# Reading an antibody interface with an HTH iclR-type domain protein

The starting design is an antibody Fv that sits against a largely helical face of an HTH iclR-type domain-containing protein from Desulfobacterales. All structures and binding effects here, however plausible, are computed rather than measured.

Target: MDIVSTDRPKMFFRKVTPADSSEIRLNADMIRLLMVIDENKDLLQISNEVGMDTSMLNQILPKLLELKLIEPVKKKNRFLSKKFLEDLRLNLSQAIGPMAQIVIEDTVAEMELKMSEIPGRQAAELISNIAREVPEENNQIEFKKTMIEIMKKNRL

Starting design: VH: QVQLQESGPGLVKPSETLSLTCTVSGFSINHGLWSWIRQPPGKGLEWIGYILVGIAENFHSPLKSRVTISVDTSKNQFSLKLSSVTAADTAVYYCAKHSLKNPPGGPAHIVIGYWGQGTLVTVSS VL: DIQMTQSPSSLSASVGDRVTITCRASENIYNELAWYQQKQGKAPKLLLYAADSLEDGVPSRFSGSGSGTDYTLTISSLQPEDFATYFCQHYGSDSWTFGQGTKLEIK

Computed backbone of the complex, before any changes:
Amino acid sequence: MDIVSTDRPKMFFRKVTPADSSEIRLNADMIRLLMVIDENKDLLQISNEVGMDTSMLNQILPKLLELKLIEPVKKKNRFLSKKFLEDLRLNLSQAIGPMAQIVIEDTVAEMELKMSEIPGRQAAELISNIAREVPEENNQIEFKKTMIEIMKKNRL
Amino acid sequence: QVQLQESGPGLVKPSETLSLTCTVSGFSINHGLWSWIRQPPGKGLEWIGYILVGIAENFHSPLKSRVTISVDTSKNQFSLKLSSVTAADTAVYYCAKHSLKNPPGGPAHIVIGYWGQGTLVTVSS
Amino acid sequence: DIQMTQSPSSLSASVGDRVTITCRASENIYNELAWYQQKQGKAPKLLLYAADSLEDGVPSRFSGSGSGTDYTLTISSLQPEDFATYFCQHYGSDSWTFGQGTKLEIK
């Protein structure tokens, strides 16, 4: 199975310091990838920054993994914080008024989640589901845009 | 903005070790590809070696046995040591940062985007 | 390693002239070539990359062309500030080489 696929969750990698770097020989494609790989960049960002398509990434990334110069990073699943949920409520209130908390609670319940235990990985799904309840298109767009920025600041 | 500055002794005796330090500002040394390049007076450029900090390094083959590049991440510096110098090692020495450039419709190219001002090192008795 | 041979080694030209400098690689380098300008007493400065792509801030009188083993830097109308030494550089591997340089003197 290819490392890079549209059917997979976003994947992240970090660089790994080898025990003796002087024994490792790299080609130019490996150097280009190592210049951009960062644990905060998914494979699409990496692809765009180095100008390599999916086929080329699938040729080179396994070689870097085999050399133990990179390793996968799993983003730890954490629950959304009280601060994130308060930010969500405040921004939704600007779009739909005082019913914001009810809409959030109903959406969370429909997703079969507890308010205190909403997985961070489901933040985007939660925002998308809530946004469908914003009837005015401009307000919906602004709500999504604002929440995407808040998610980025919180590393979600 | 990225800036690089070389420092070190301008005079080195034959058979001793040439030692230079590049101080980098405006960019973390941990996230770049860094080189040393030299130019004998009135002559062309010669790449000495690169370091990809914590990952890999390579050196110009004729110099490889005499060259070490090292890093001090707390000072944001990388250094060159060239052992057993002779008069042939007299040159202006540059440190440099590589950059990726994406031409239209093509893959990224590794170029030298930033150079230090250069420092002359003379090997003389 | 790939050898880079520049010609001419030096040349003199007048303001307004069209100037051509060539760089030949010992094997196909697939347009993985940059051009640098170095003025007297200064560090080199990137002019072109990918054989024909102009670096930001470089005047449009500079252009590059070529493919395979043969590459050319052209200055379409020479200016007094173009007095310098020009270097090509190959960067397609983890060992990089420069041409020996072309010194451009303005009459």
């Amino acid at each position: 199975m290819d490392i890079v696929s549209t059917d997979r969750p976003k994947m992240f990698f970090r660089k790994v310091t080898p025990a003796d770097s002087s024994e490792i020989r790299l080609n130019a494609d490996m150097i280009r990838l190592l210049m951009v790989i960062d644990e905060n960049k998914d494979l699409l960002q990496i692809s765009n920054e180095v100008g390599m398509d999916t086929s080329m990434l699938n040729q080179i990334l396994p070689k870097l993994l085999e050399l133990k110069l990179i390793e996968p990073v799993k983003k730890k699943n954490r629950f959304l914080s009280k601060k994130f949920l308060e930010d969500l409520r405040l921004n939704l209130s600007q779009a739909i008024g005082p019913m914001a908390q009810i809409v959030i609670e109903d959406t969370v319940a429909e997703m079969e989640l507890k308010m205190s235990e909403i997985p961070g990985r489901q933040a985007a799904e939660l925002i998308s589901n809530i946004a469908r309840e914003v009837p005015e298109e401009n307000n919906q767009i602004e709500f999504k845009k604002t929440m995407i920025e808040i998610m980025k600041k919180n590393r979600l | 903005q990225v800036q690089l500055q070389e420092s070190g002794p301008g005079l080195v005796k034959p058979s001793e070790t040439l030692s230079l330090t590049c101080t980098v500002s405006g960019f973390s040394i941990n996230h770049g590809l860094w080189s040393w390049i030299r130019q004998p007076p009135g002559k062309g450029l010669e790449w000495i070696g690169y370091i990809l900090v914590g990952i890999a390094e390579n050196f110009h083959s004729p110099l490889k046995s005499r060259v070490t590049i090292s890093v001090d991440t707390s000072k944001n510096q990388f250094s060159l040591k060239l052992s057993s110098v002779t008069a042939a090692d007299t040159a202006v020495y540059y440190c440099a940062k590589h950059s990726l450039k994406n031409p239209p419709g093509g893959p990224a190219h590794i170029v030298i985007g930033y150079w230090g001002q250069g420092t002359l090192v003379t090997v003389s008795s | 390693d790939i050898q880079m041979t520049q010609s001419p080694s030096s040349l003199s030209a007048s303001v307004g002239d069209r100037v051509t400098i060539t760089c030949r690689a010992s094997e196909n380098i697939y347009n993985e070539l940059a051009w640098y300008q170095q003025k007297q007493g200064k560090a080199p400065k990137l002019l072109l990359y990918a054989a024909d792509s102009l670096e930001d801030g470089v005047p449009s009188r500079f252009s590059g062309s070529g493919s395979g083993t043969d590459y050319t830097l052209t200055i379409s109308s020479l200016q007094p500030e173009d007095f310098a030494t020009y270097f090509c550089q190959h960067y397609g591997s983890d060992s990089w080489t420069f041409g020996q340089g072309t010194k451009l003197e303005i009459k």

Numbering is sequential along each chain. Heavy-chain Leu33, Tyr50, Leu52, Leu100 and Ile110 cover a hydrophobic patch formed by target Ile31, Leu34 and Met35. Target Arg32 makes a salt bridge with light-chain Glu32 and a hydrogen bond with the backbone of heavy-chain Ala108. Each mutant is built on and compared with the baseline, the best design so far.

## Heavy-chain L33F and I55V

What follows from a larger CDR-H1 side chain and a smaller CDR-H2 one?

The pair is computed to be strongly unfavorable. In the baseline, Leu33 meets target Met35, and Ile55 meets target Lys15, Val16 and Leu34. The mutant cannot be placed reliably, so its contacts offer no explanation.

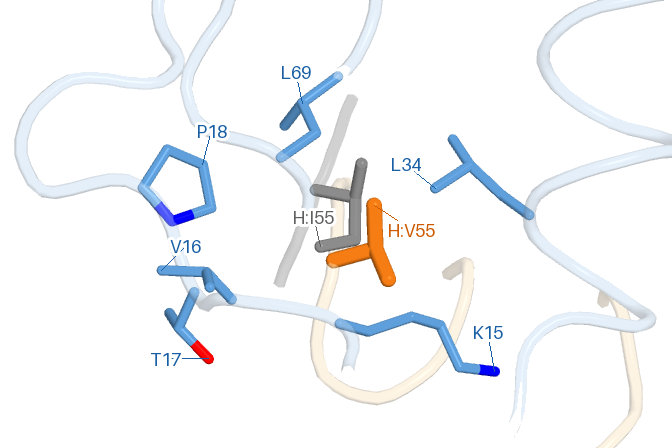
Heavy-chain I55V, old side chain gray and new orange, with target Lys15, Val16 and Leu34 in blue. These views use one predicted model apiece and draw its polar contacts as dashes; only those that persist from model to model count as bonds in the text.

## Heavy-chain I55L and N102L

How does leucine fare in CDR-H2 and CDR-H3?

These changes are predicted to stabilize the complex, and both are kept. Leu55 retains target Lys15 and trades Val16 and Leu34 for Leu69. Leu102 loses asparagine's hydrogen bond to the target Glu49 backbone and only grazes that region. Leucine's branching may fit position 55 better, though neither change is isolated.

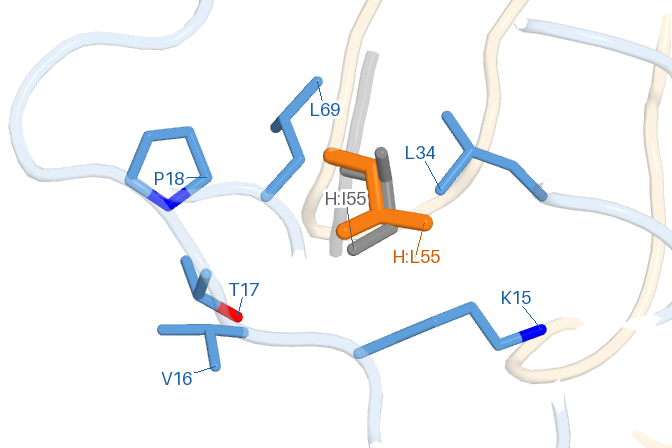
Heavy-chain I55L with target Lys15, Leu34 and Leu69.

## Heavy-chain L52F and L100Y

What if two interface leucines become aromatic?

The complex is predicted to be greatly destabilized. Phe52 extends from target Leu34 to Ile31 and Met35. Tyr100 keeps target Met35, adds Val36 and hydrogen-bonds to Glu49. These gains do not explain the result.

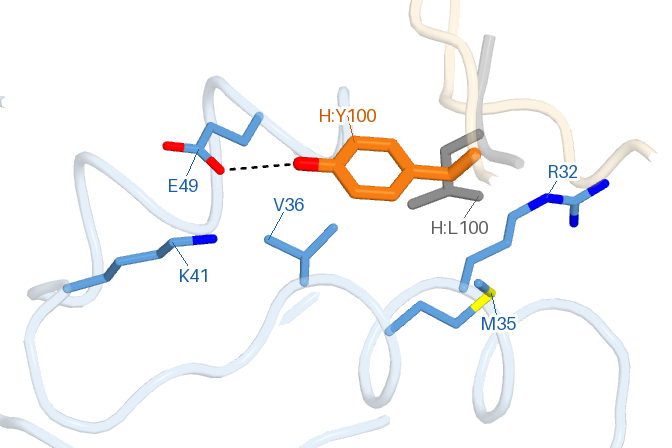
Heavy-chain L100Y with target Met35, Val36 and Glu49.

## Heavy-chain Y50F and light-chain E32Y

What happens when CDR-H2 sheds a hydroxyl and CDR-L1 a charge?

The result is computed to be unfavorable. Phe50 still rests on target Ile31, but Tyr32 merely brushes target Arg32. The lost salt bridge is the likelier cause.

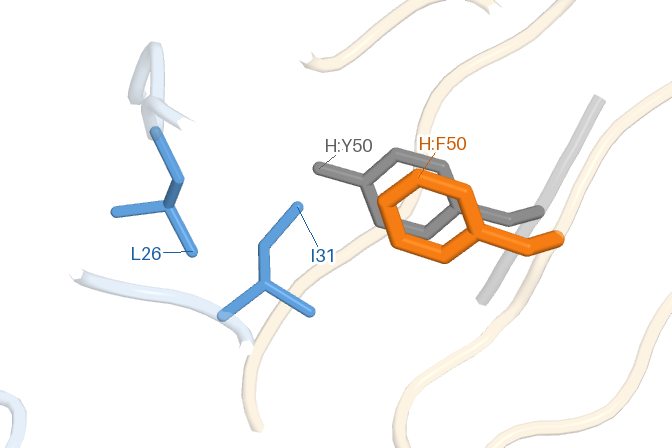
Heavy-chain Y50F with target Leu26 and Ile31.

## Heavy-chain L33V, L55V and I110F, light-chain S93I

How does redistributing hydrophobic bulk play out?

It is predicted to destabilize the complex severely. Three changes alter baseline packing: Leu33 on target Met35, Leu55 on target Lys15 and Leu69, and Ile110 on target Ile31, Arg32 and Met35. Ser93 only skims target Ala28. No dependable pose emerges to separate their effects.

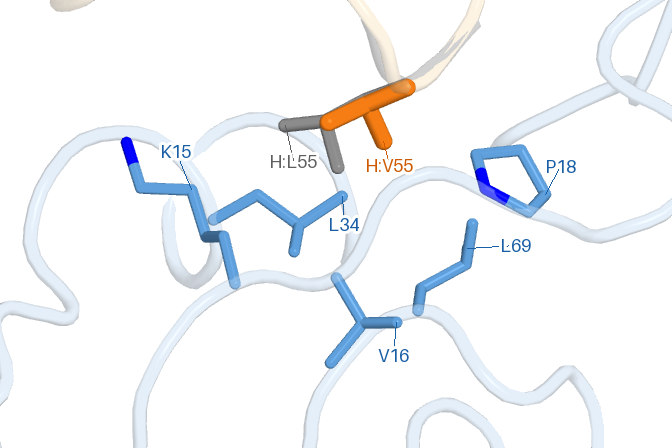
Heavy-chain L55V with target Lys15 and Leu69.

## Heavy-chain Y50H and G54S

What do two polar replacements do in CDR-H2?

They are computed to be highly unfavorable. Beforehand, Tyr50 lies against target Ile31 and the Gly54 backbone hydrogen-bonds to target Thr17; afterward, the pose is uncertain. The smaller, more polar histidine may cover Ile31 poorly.

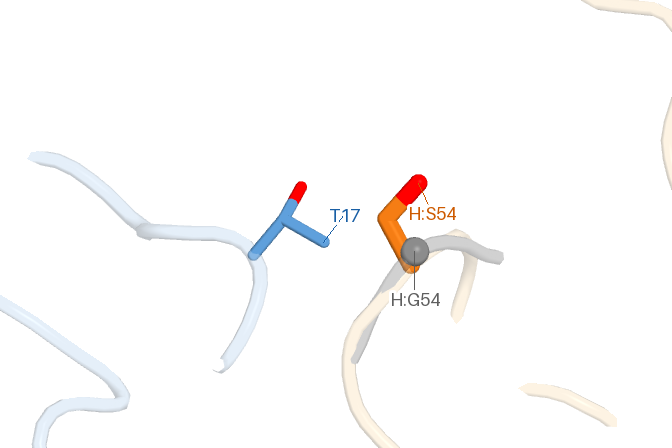
Heavy-chain G54S with target Thr17.

## Heavy-chain G54W and A56L, light-chain S93V and D94S

How does a bulkier CDR-H2 combine with a less polar CDR-L3?

This mutant is predicted to destabilize the complex. Trp54 keeps the backbone bond to target Thr17, Leu56 stays on target Leu26, and Val93 gains target Ile31. Ser94 loses aspartate's contact with target Leu26, which may contribute.

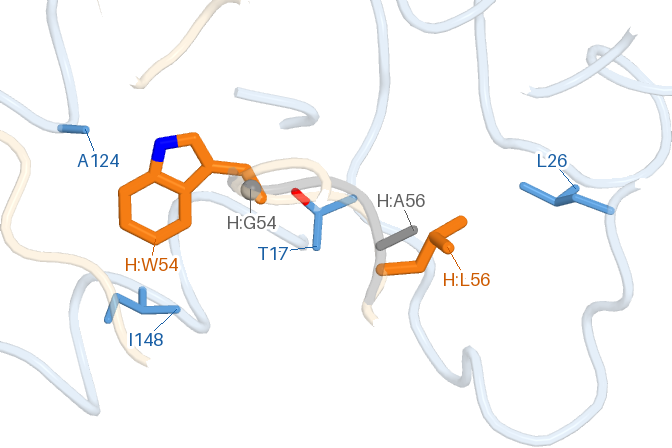
Heavy-chain G54W and A56L with target Thr17 and Leu26, the old binder overlaid on the new pose.

## Heavy-chain L52Y, A56N, S99F and L102K

What comes of polar groups in CDR-H2, with a ring and a charge in CDR-H3?

The combination is computed to be unfavorable. Tyr52 adds hydrogen bonds to the target backbone at Leu34 and Met35, and Asn56 adds one at target Ile24. Positions 99 and 102 remain peripheral. The new bonds may not repay the cost of stripping water from polar groups.

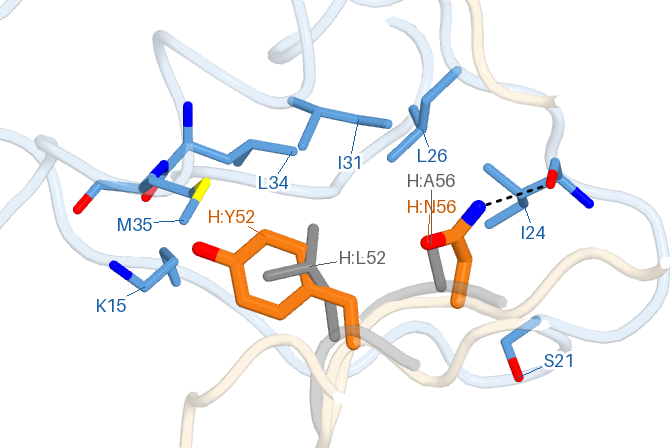
Heavy-chain L52Y and A56N with target Ile24, Leu34 and Met35.

## Heavy-chain L33F and L102Q

How does phenylalanine in CDR-H1 fare alongside glutamine in CDR-H3?

A large destabilization is predicted. Phe33 reaches target Ile31 as well as Met35, while Gln102, like leucine, hardly engages the target. Both mutants carrying L33F fare very poorly, suggesting that the ring is too bulky here.

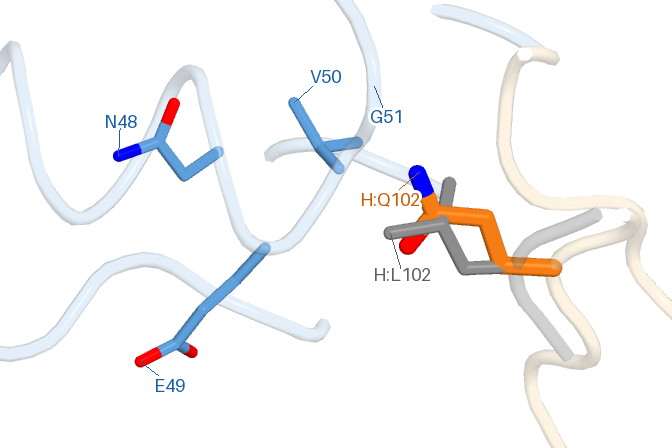
Heavy-chain L102Q with target Asn48, Glu49 and Gly51.

## Heavy-chain H31G and light-chain W96F

What is the effect of trimming side chains in CDR-H1 and CDR-L3?

It is computed to be favorable, and both changes join the baseline. His31 has no stable contact, whereas the Gly31 backbone hydrogen-bonds to target Lys15, perhaps helped by glycine's flexibility. Position 96 stays marginal to target Ile31, and heavy-chain Ile110 loses target Met35.

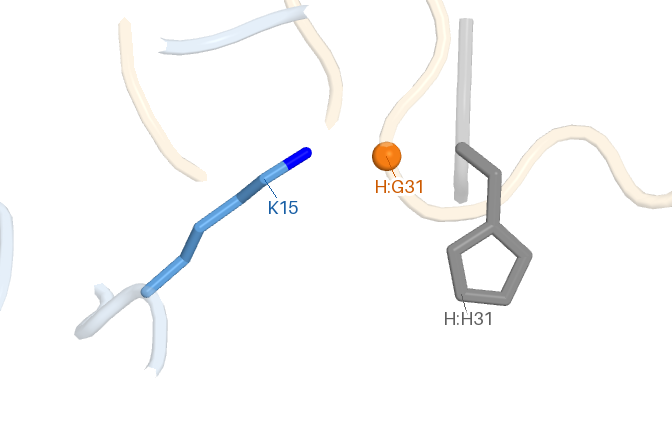
Heavy-chain H31G with target Lys15.

## Heavy-chain L102F and A108S

What if CDR-H3 gains a ring and a hydroxyl?

The changes are predicted to destabilize the complex sharply. Phe102 settles on target Glu49 and Val50. Ser108 keeps the bond to target Arg32, but replaces alanine's packing and backbone-to-backbone bond at target Val50 with a side-chain hydrogen bond. That backbone pairing may matter more than the added packing.

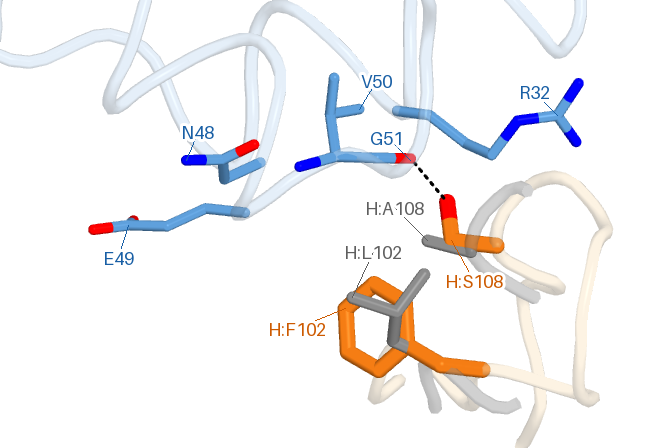
Heavy-chain A108S and L102F with target Arg32, Glu49 and Val50.

## Heavy-chain P107I and A108G, light-chain Y91T and S93G

What does reshaping both CDR3 loops do?

It is predicted to stabilize the complex, and all four changes carry forward. Where Pro107 only skirts target Val50 and Gly51, Ile107 nestles against target Arg32, Met52 and Met56. Gly108 preserves both backbone bonds, and heavy-chain Ile110 regains target Met35. The light-chain positions remain peripheral, so Ile107 is a plausible, though unisolated, contributor.

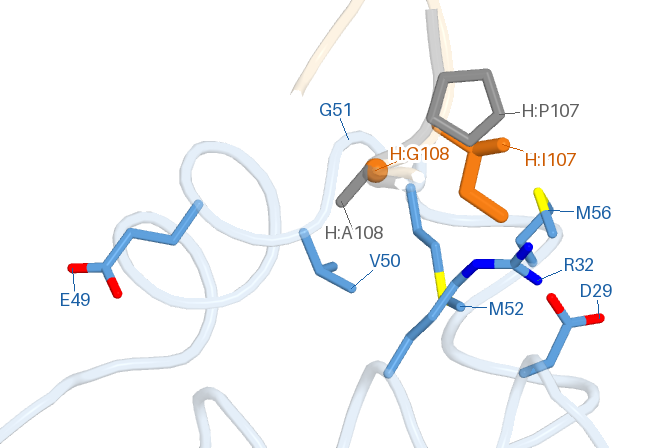
Heavy-chain A108G and P107I with target Arg32, Val50, Met52 and Met56.

## Heavy-chain H109Q and light-chain S95I

How do these neighboring CDR3 positions respond?

The changes are computed to be roughly neutral and are not kept. Neither original residue holds a lasting contact. Gln109 just grazes target Arg32, Ile95 stays unengaged, and heavy-chain Leu102 loses the contact it now has with target Glu49.

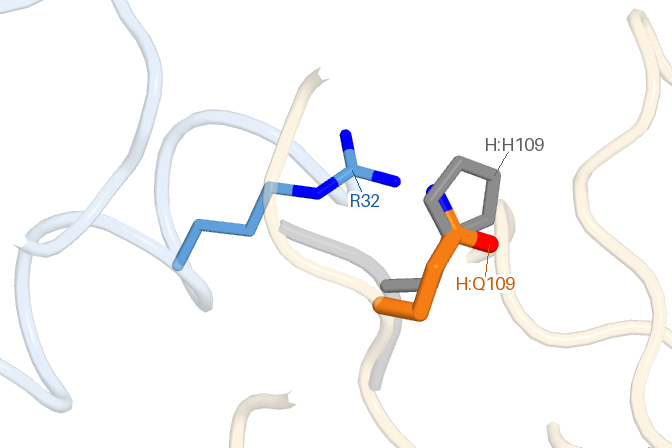
Heavy-chain H109Q with target Arg32.

## Heavy-chain I112F and light-chain S53N

What about a ring late in CDR-H3 and an amide in CDR-L2?

Predicted stability is essentially unchanged, and the baseline stands. Neither position steadily touches the target before or after, which probably explains the indifference.

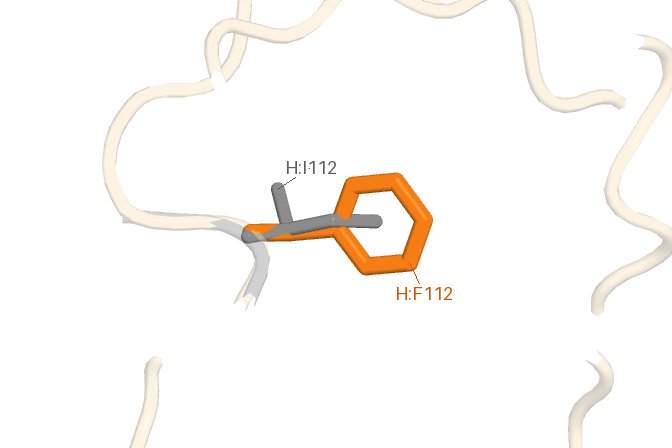
Heavy-chain I112F, with no target residue near enough to draw.

## Heavy-chain L52F and G54H

How does CDR-H2 take two new rings?

The computed effect is about neutral, so neither is adopted. Phe52 again adds target Ile31 and Met35 to Leu34, and His54 leans on target Thr17 while keeping its backbone bond. This hints that L100Y drives the earlier loss with L52F, although the baselines differ.

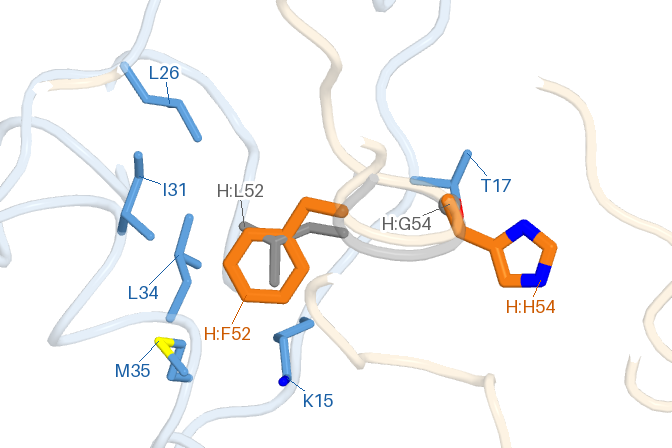
Heavy-chain L52F and G54H with target Thr17, Ile31, Leu34 and Met35.

## Heavy-chain G54R, L55R and S99G, light-chain F96M

What happens with two arginines in CDR-H2 and smaller CDR3 residues?

The mutant is computed to be strongly unfavorable. Arg54 loses the backbone bond to target Thr17. Arg55 gives up target Leu34 and brings positive charge beside target Lys15, a likely repulsion. Position 99 stays marginal, and Met96 loses a faint contact with target Ile31.

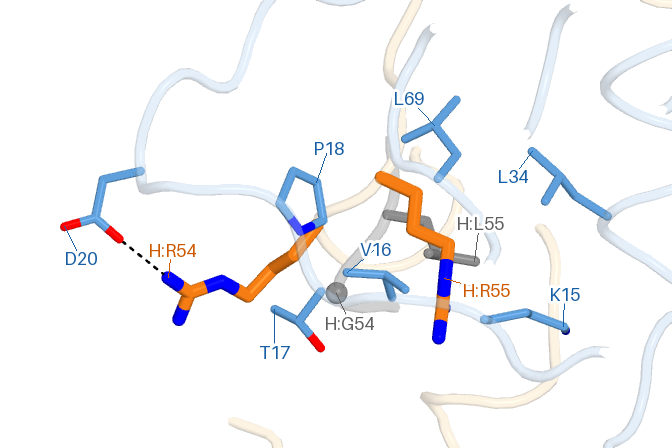
Heavy-chain L55R and G54R with target Lys15, Thr17 and Leu34.

## What this target wants from a binder

The best design overall: VH: QVQLQESGPGLVKPSETLSLTCTVSGFSINGGLWSWIRQPPGKGLEWIGYILVGLAENFHSPLKSRVTISVDTSKNQFSLKLSSVTAADTAVYYCAKHSLKLPPGGIGHIVIGYWGQGTLVTVSS VL: DIQMTQSPSSLSASVGDRVTITCRASENIYNELAWYQQKQGKAPKLLLYAADSLEDGVPSRFSGSGSGTDYTLTISSLQPEDFATYFCQHTGGDSFTFGQGTKLEIK

It carries heavy-chain H31G, I55L, N102L, P107I and A108G with light-chain Y91T, S93G and W96F. It is computed to be far more favorable than the start, with a confidently modelled interface.

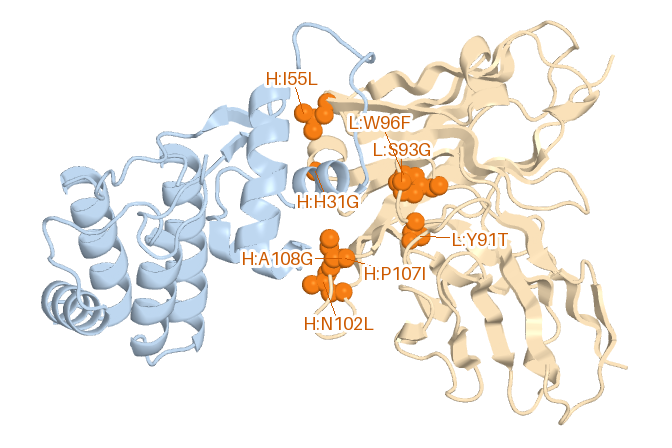
The final complex, target pale blue and binder pale orange, with side chains that differ from the start as orange spheres.

The predictions favor hydrophobic cover for target Ile31, Leu34 and Met35, supplied by heavy-chain Tyr50 and the aliphatic Leu33, Leu52, Leu55, Leu100 and Ile110. Heavy-chain Ile107 extends that cover to target Met52 and Met56. They also favor backbone hydrogen bonds from heavy-chain Gly54 to target Thr17 and from Gly108 to target Arg32 and Val50, with acidic light-chain Glu32 and Asp94 facing target Arg32 and Arg25.

Although every change comes in combination, the predictions argue against rings at heavy-chain 33 and 100, valine or arginine at 55, serine at 108, and removing the light-chain acids. Extra contacts alone do not signal stronger predicted binding.